# Changes to a minibinder against dihydrofolate synthase

The target was dihydrofolate synthase from Bacteroidota, possibly a single domain of it.

Target sequence: MLGRWQILNDNPKVVCDTGHNREGLSYVMSQLAMEKFDALHIVFGVVNDKDLSSIINLLPKNATYYFCKPDIPRGKDATVLQDELKDHNLLGVAYNSVSEAYKSALNNASKDDFIFVGGSTFVVAEII

Starting binder, 86 residues: NEEEEEEEEEEDEEELEELLEKIREGWDLLDEEDQENVIQLRKEVAQMRKEGKKEEARRGLKMFVKFARVLGMIIKERQEELKKLQ

Modelled complex:
């Protein structure tokens, strides 16, 4: 299903999904919980007006985050996103672009790791 | 380079118009967040052009095309799901 649990790579397994609201992310995280991997890497970016409080408890804490700003005027600044999610123990690094965040996740991941890409339809659109 | 950028922009505009027609046909199959993002991105590109920010407007248009392609895939997939439900 394109843009819905779309596998972009194997070893490491890379999946992107356009699920971005509470219902969509809940479904995605249920699928993720059934996966086997050594470490989880999450490339994550949203738009400025996103109500993170509605979804933040769905995001896994046992993961390394790669925060990014979608390349649109309303893209949320990656450092701001990093700081906000740090308060909820969602820890990672901010990147200048979706592409740089994704490249870093690919470089850091071992073959037995899992990379998820999402948070916004715009983030998915930049990598497919 | 300016001539090449203008040609590329024209091609992107043509593709966007085709994608937006498909999006309009399946509008009700998009969630409200995606619908609002279509509306806002159209306004933002238009505003950049009005302000004379050519390079920013071209970047916005390219992102709009990428976003619209994904929405077209979502709409097509949801139309197929509806056919299965009869």
């Amino acid at each position: 299903m394109l843009g819905r649990w779309q596998i972009l790579n194997d070893n490491p397994k890379v999946v992107c999904d356009t699920g971005h609201n509470r219902e969509g992310l809940s479904y995605v995280m249920s699928q993720l919980a059934m996966e086997k991997f050594d470490a989880l890497h999450i490339v994550f970016g949203v738009v400025n007006d996103k109500d993170l409080s509605s979804i933040i408890n769905l995001l896994p804490k046992n993961a390394t985050y790669y925060f990014c700003k979608p390349d649109i005027p309303r893209g949320k600044d990656a450092t701001v996103l990093q700081d906000e999610l740090k308060d909820h123990n969602l820890l990672g690094v901010a990147y200048n672009s979706v592409s740089e965040a994704y490249k870093s996740a690919l470089n850091n991941a071992s073959k037995d790791d899992f990379i998820f890409v999402g948070g916004s339809t715009f983030v998915v659109a930049e990598i497919i | 380079n300016e001539e090449e950028e203008e040609e590329e922009e024209e091609e992107d505009e043509e593709e966007l118009e085709e994608l937006l027609e498909k999006i309009r046909e399946g509008w009700d199959l998009l969630d409200e967040e995606d619908q609002e993002n279509v509306i806002q991105l159209r306004k933002e590109v238009a505003q950049m052009r009005k302000e004379g920010k050519k390079e920013e407007a071209r970047r916005g248009l390219k992102m709009f095309v990428k976003f619209a392609r994904v929405l077209g895939m979502i709409i097509k997939e949801r139309q197929e799901e509806l056919k299965k439900l009869q």

All structures and binding outcomes were computed predictions, not laboratory measurements.

## 1. Binder Asn37 and Met63

With valine in place of Asn37 and tryptophan in place of Met63, the predicted effect on affinity was strongly detrimental. In the parent, here the starting design, Asn37 on helix 2 hydrogen-bonded to target Arg74 and touched Phe122, while Met63 on helix 3 nestled against target Ile72, Phe122 and Glu126. The candidate could not be placed reliably on the target, so neither change could be singled out.

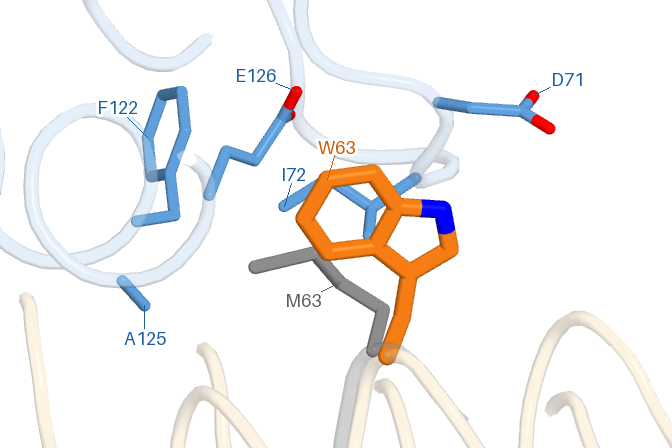
Tryptophan in place of Met63 with target Asp71, Ile72, Phe122, Ala125 and Glu126; old side chain gray, new orange, target blue. In every panel, a dashed line is a polar contact in that particular model; a bond that most other predictions lack is treated as absent in the text.

## 2. Binder Glu44

Swapping in aspartate in place of Glu44, on helix 2, gave a stronger predicted binder. The shorter acid still touched target Pro73 but lost its salt bridge to Arg74, so the contacts did not explain the gain. This candidate became the parent.

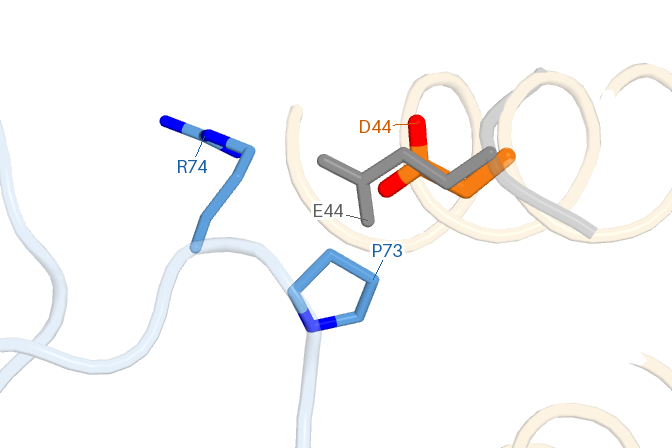
Aspartate in place of Glu44, with target Pro73 and Arg74.

## 3. Binder Asp34

The candidate with serine in place of Asp34 was predicted to associate less readily than the parent. Aspartate had hydrogen-bonded from helix 2 to target Thr121. Serine, shorter and uncharged, made no lasting contact, suggesting that the carboxylate mattered.

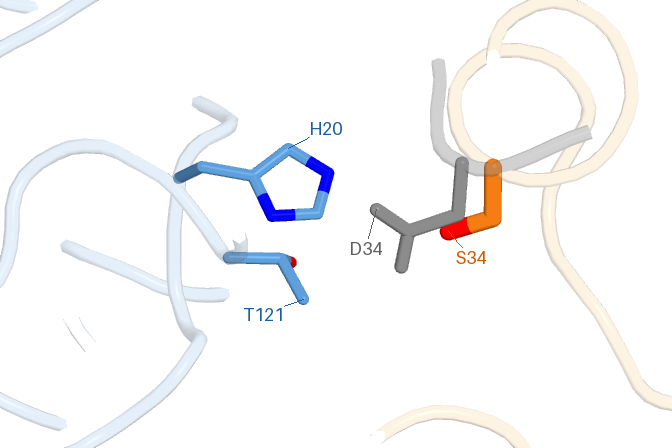
Serine in place of Asp34, with target His20 and Thr121.

## 4. Binder Glu33 and Met63

Leucine in place of Glu33 and glutamine in place of Met63 were together very detrimental to predicted affinity. Leucine, on helix 2, stayed against target His20 but could not keep the salt bridge to Lys50. Polar glutamine traded methionine's target partners, including hydrophobic Ile72 and Phe122, for Asp71. Either loss could have been responsible.

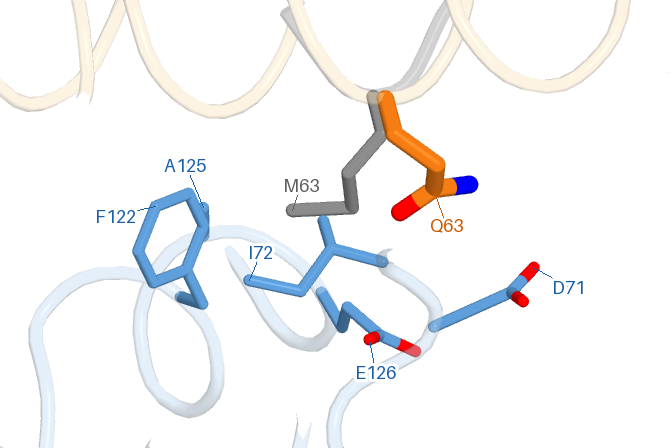
Glutamine in place of Met63, with target Asp71, Ile72, Phe122, Ala125 and Glu126.

## 5. Binder Asp34 and Met48

Introducing lysine in place of Asp34 and phenylalanine in place of Met48 left a much weaker predicted binder. Phenylalanine, on helix 2, met target Pro73 more fully than methionine had, but lysine lost the hydrogen bond to Thr121. Nearby, the binder's Asp31 and Glu33 lost their bonds to target His20 and Lys50, perhaps disturbed by the charge reversal.

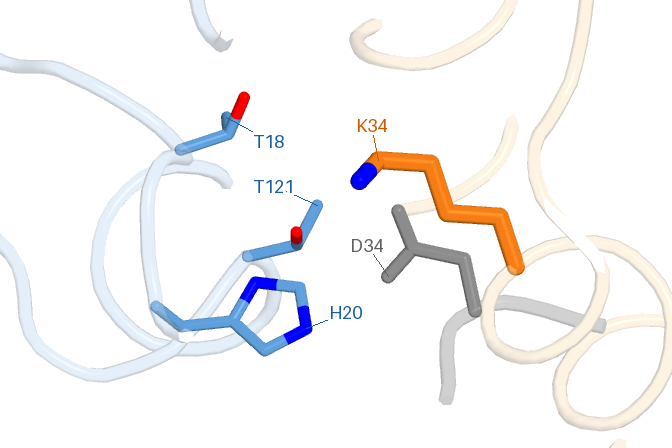
Lysine in place of Asp34, with target Thr18, His20 and Thr121.

## 6. Binder Glu33 and Asp34

With asparagine in place of both Glu33 and Asp34, the binder was expected to associate far less readily. Asn33 hydrogen-bonded to target His20, but the links to target Lys50 and Thr121 disappeared. Neutral amides apparently could not stand in for this pair of acids.

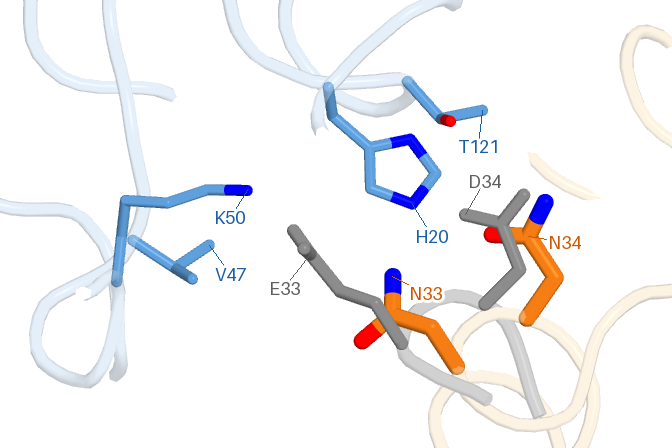
Asparagine in place of Glu33 and Asp34, with target His20, Val47, Lys50 and Thr121.

## 7. Binder Lys66

The computed effect of alanine in place of Lys66, on helix 3, was detrimental. Both side chains only grazed target Ala125, leaving the decline unexplained by contacts.

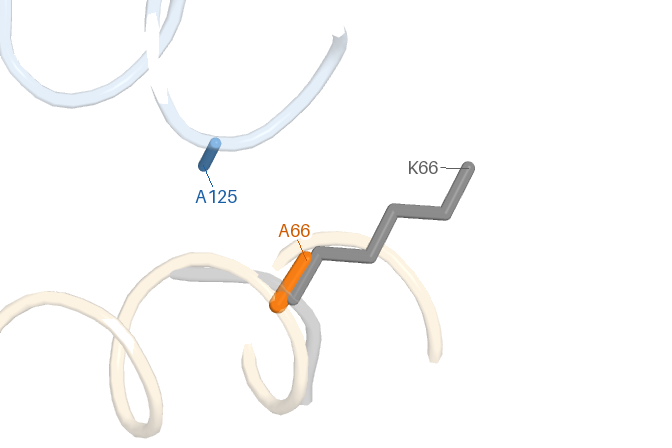
Alanine in place of Lys66, with target Ala125.

## 8. Binder Arg59 and Glu81

Tyrosine in place of Arg59 and arginine in place of Glu81, both on helix 3, made a far weaker predicted binder. The salt bridge from position 59 to target Asp71 became a hydrogen bond, and binder Met63 lost target Phe122. Arg81 merely brushed target Leu2, where glutamate had made no lasting contact.

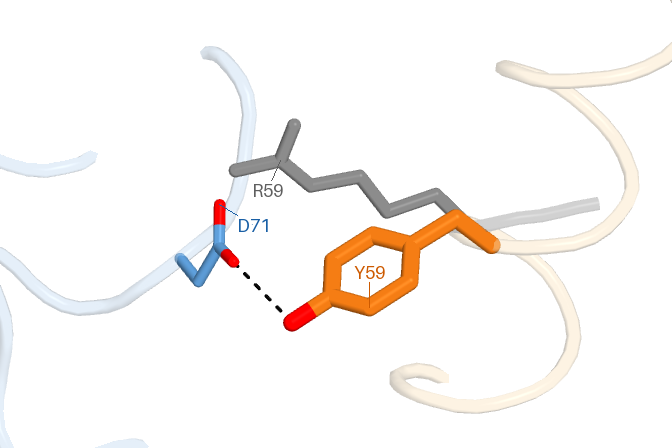
Tyrosine in place of Arg59, with target Asp71.

## 9. Binder Lys66

The candidate with isoleucine in place of Lys66 was modelled as associating much less readily. Isoleucine sat more firmly against target Ala125, so lost contact was not the explanation. Since alanine had also fared worse, lysine's charge or long, flexible chain may have mattered.

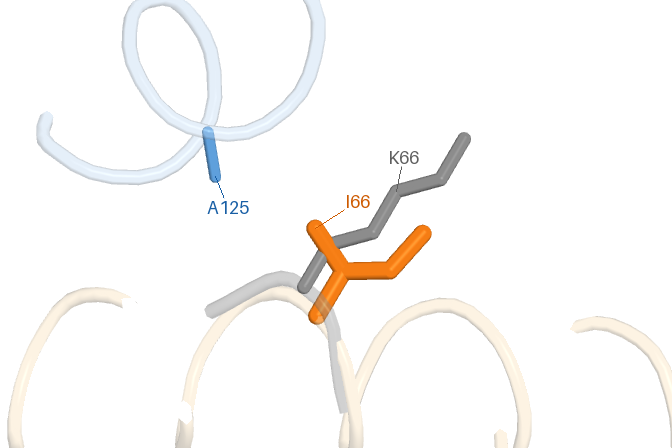
Isoleucine in place of Lys66, with target Ala125.

## 10. Binder Met63

Tyrosine in place of Met63 was sharply detrimental to predicted affinity. It kept methionine's partners, reached target Asp71 and hydrogen-bonded to Glu126. However, the binder's Gln40, Leu41 and Asp44 lost target Arg74, Phe122 and Pro73, respectively. The rigid ring may have pushed helix 2 away.

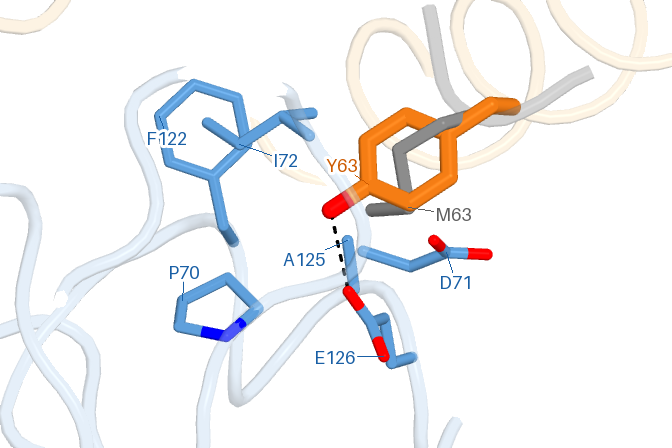
Tyrosine in place of Met63, with target Pro70, Asp71, Ile72, Phe122, Ala125 and Glu126.

## 11. Binder Glu33 and Ile74

Swapping in lysine in place of Glu33 and leucine in place of Ile74 left a much weaker predicted binder. Lysine paired with target Asp49, giving up His20 and Lys50. On helix 3, leucine touched target Arg4 where isoleucine had touched Thr18. Neither change was isolated.

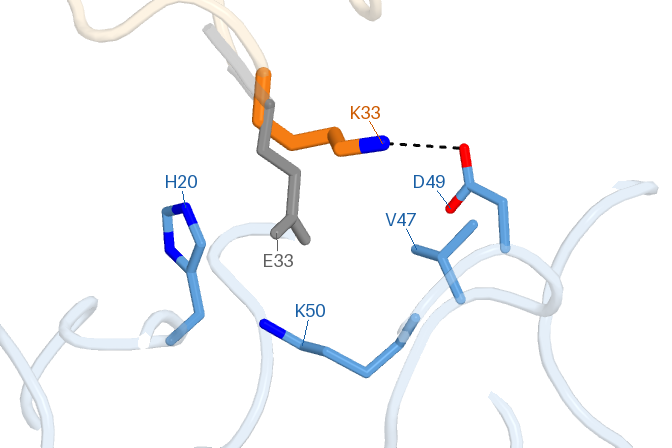
Lysine in place of Glu33, with target His20, Val47, Asp49 and Lys50.

## 12. Binder Arg59

With only tyrosine in place of Arg59, the binder was predicted to associate far less readily. Again a hydrogen bond replaced the salt bridge to target Asp71, and binder Met63 lost target Phe122. This change alone could thus account for candidate 8, probably because a neutral ring complements aspartate less well than arginine does.

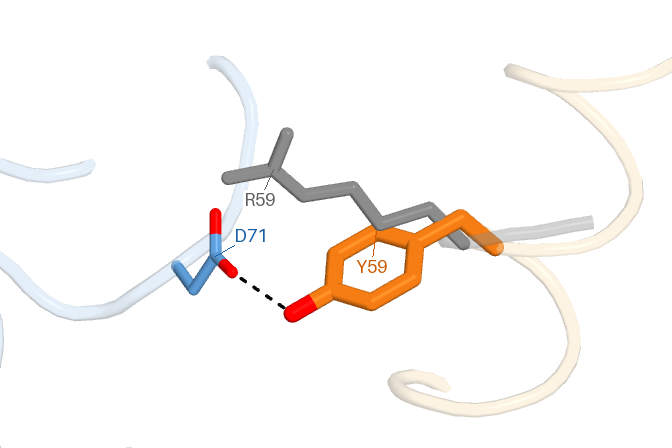
Tyrosine in place of Arg59, with target Asp71.

## 13. Binder Asn37

The expected effect on affinity of leucine in place of Asn37 was unfavorable. Leucine left target Phe122 for Val47, Ile72 and Arg74, while binder Met63 lost target Ile72. Although binder Glu36 gained a salt bridge to target Arg74, the small polar asparagine seemed the better fit.

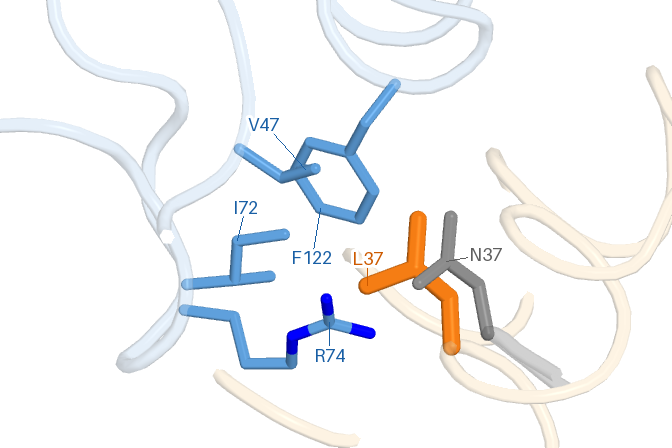
Leucine in place of Asn37, with target Val47, Ile72, Arg74 and Phe122.

## 14. Binder Leu41

Threonine in place of Leu41, on helix 2, produced a stronger predicted binder. Leucine had rested against target Phe122, whereas threonine hydrogen-bonded to Arg74, whose charged tip plausibly preferred a polar neighbor. Binder Met63 and Lys66 also gained contact with target Asp71 and Ala125, though binder Asp44 lost target Pro73. This candidate, carrying Asp44 and Thr41, became the parent.

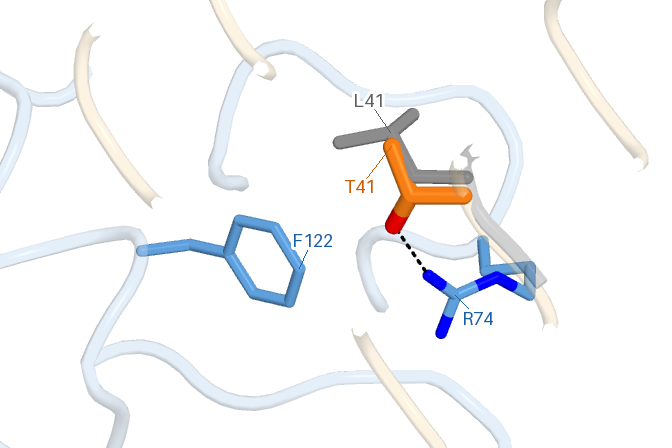
Threonine in place of Leu41, with target Arg74 and Phe122.

## 15. Binder Phe67 and Met73

The candidate with tryptophan in place of Phe67 and valine in place of Met73, both on helix 3, was predicted to associate much less readily. Tryptophan kept target Thr121 and Phe122, reached Ala125 and hydrogen-bonded to Thr121. Valine touched target Met1 and Leu2, where methionine had only skimmed Leu2. Binder Asp34 lost its own bond to target Thr121, possibly displaced by the larger ring.

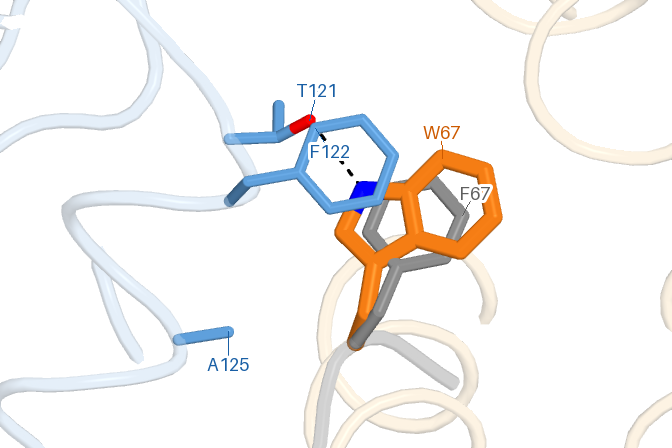
Tryptophan in place of Phe67, with target Thr121, Phe122 and Ala125.

## 16. Binder Asp34

Tyrosine in place of Asp34 was highly detrimental to computed affinity. It hydrogen-bonded to target Thr18, including its backbone, and lay against His20 and Thr121. Yet like every other replacement here, it lacked aspartate's charge and hydrogen bond to target Thr121, which new contacts apparently could not offset.

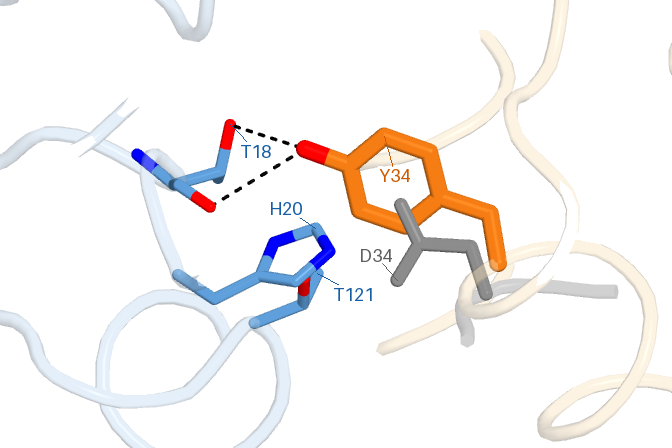
Tyrosine in place of Asp34, with target Thr18, His20 and Thr121.

## 17. Binder Glu33 and Glu77

Introducing lysine in place of Glu33 and histidine in place of Glu77 gave a weaker predicted binder. Lysine again exchanged target Lys50 for Asp49, this time keeping His20. On helix 3, histidine gave up glutamate's contact with target Leu2 and only brushed Met1 and Arg4. Losing either acid could have contributed.

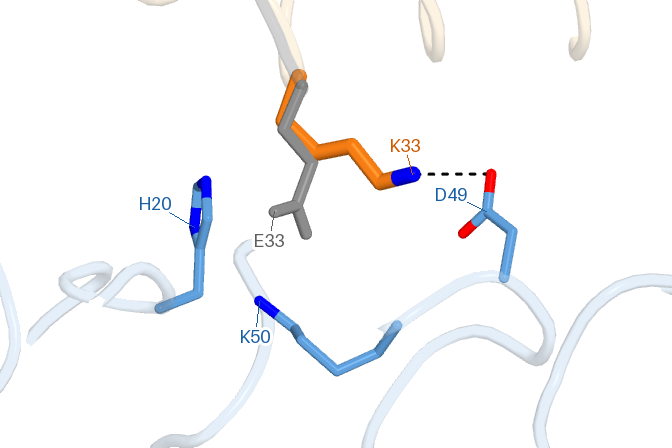
Lysine in place of Glu33, with target His20, Asp49 and Lys50.

## 18. Binder Arg59 and Met73

With tyrosine in place of Arg59 and tryptophan in place of Met73, the binder was expected to associate far less readily. Tryptophan settled against target Leu2 and Ile128, but the salt bridge to target Asp71 vanished, and binder Met63 lost target Asp71 and Phe122. Tyrosine had been harmful alone, so tryptophan's own effect remained unclear.

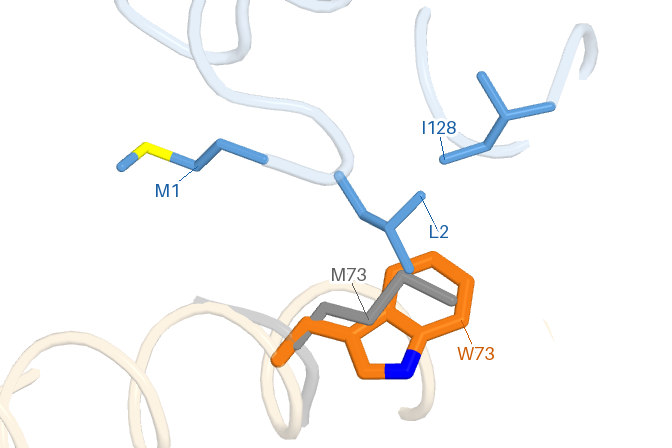
Tryptophan in place of Met73, with target Met1, Leu2 and Ile128.

## 19. Binder Gln40 and Glu77

Leucine in place of Gln40 and aspartate in place of Glu77 were together beneficial to predicted affinity. Leucine, on helix 2, lay against target Arg74 as glutamine had. Aspartate left target Leu2 and formed a salt bridge with Arg4. That pairing was a plausible source of the gain, though neither change was tested alone. Both were kept.

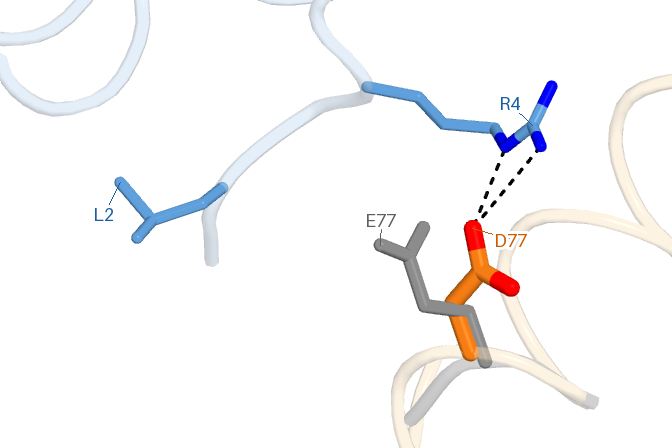
Aspartate in place of Glu77, with target Leu2 and Arg4.

## The final design

Candidate 19 was the best overall, carrying Leu40, Thr41, Asp44 and Asp77. It had a confidently modelled interface and was predicted to bind far better than the starting design.

Final sequence: NEEEEEEEEEEDEEELEELLEKIREGWDLLDEEDQENVILTRKDVAQMRKEGKKEEARRGLKMFVKFARVLGMIIKDRQEELKKLQ

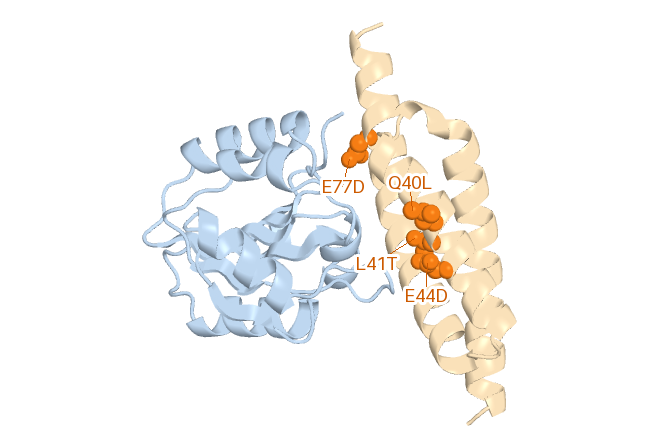
The final complex, target pale blue and binder pale orange, with side chains differing from the start as orange spheres.

## What the predictions favored for this target

The predictions favored complementary charges: binder Glu33 with target Lys50, Arg59 with target Asp71, and Asp77 with target Arg4. Binder Asp34, hydrogen-bonded to target Thr121, outperformed every replacement, and the binder's loop residue Asp31 bonded to target His20 and Asn21.

Around target Arg74, short polar side chains were preferred. Binder Asn37 and Thr41 hydrogen-bonded to it, and Asp44 formed a salt bridge with it in the final model, with Leu40 alongside.

Helix 3 supplied the hydrophobic center. Flexible Met63 and aromatic Phe67 covered target Phe122, while the binder's Val70 and Ile74, the former never varied, met target Thr121, Ala125, Ile128 and Thr18. Binder Lys66 was best retained despite its modest contact.

The predictions argued against removing the charges at binder positions 33, 34, 59 and 66, and against larger rings at 34, 63 and 67, although the evidence for 33 and 67 came only from paired changes. Added contacts often came with weaker predicted binding when established ones were lost.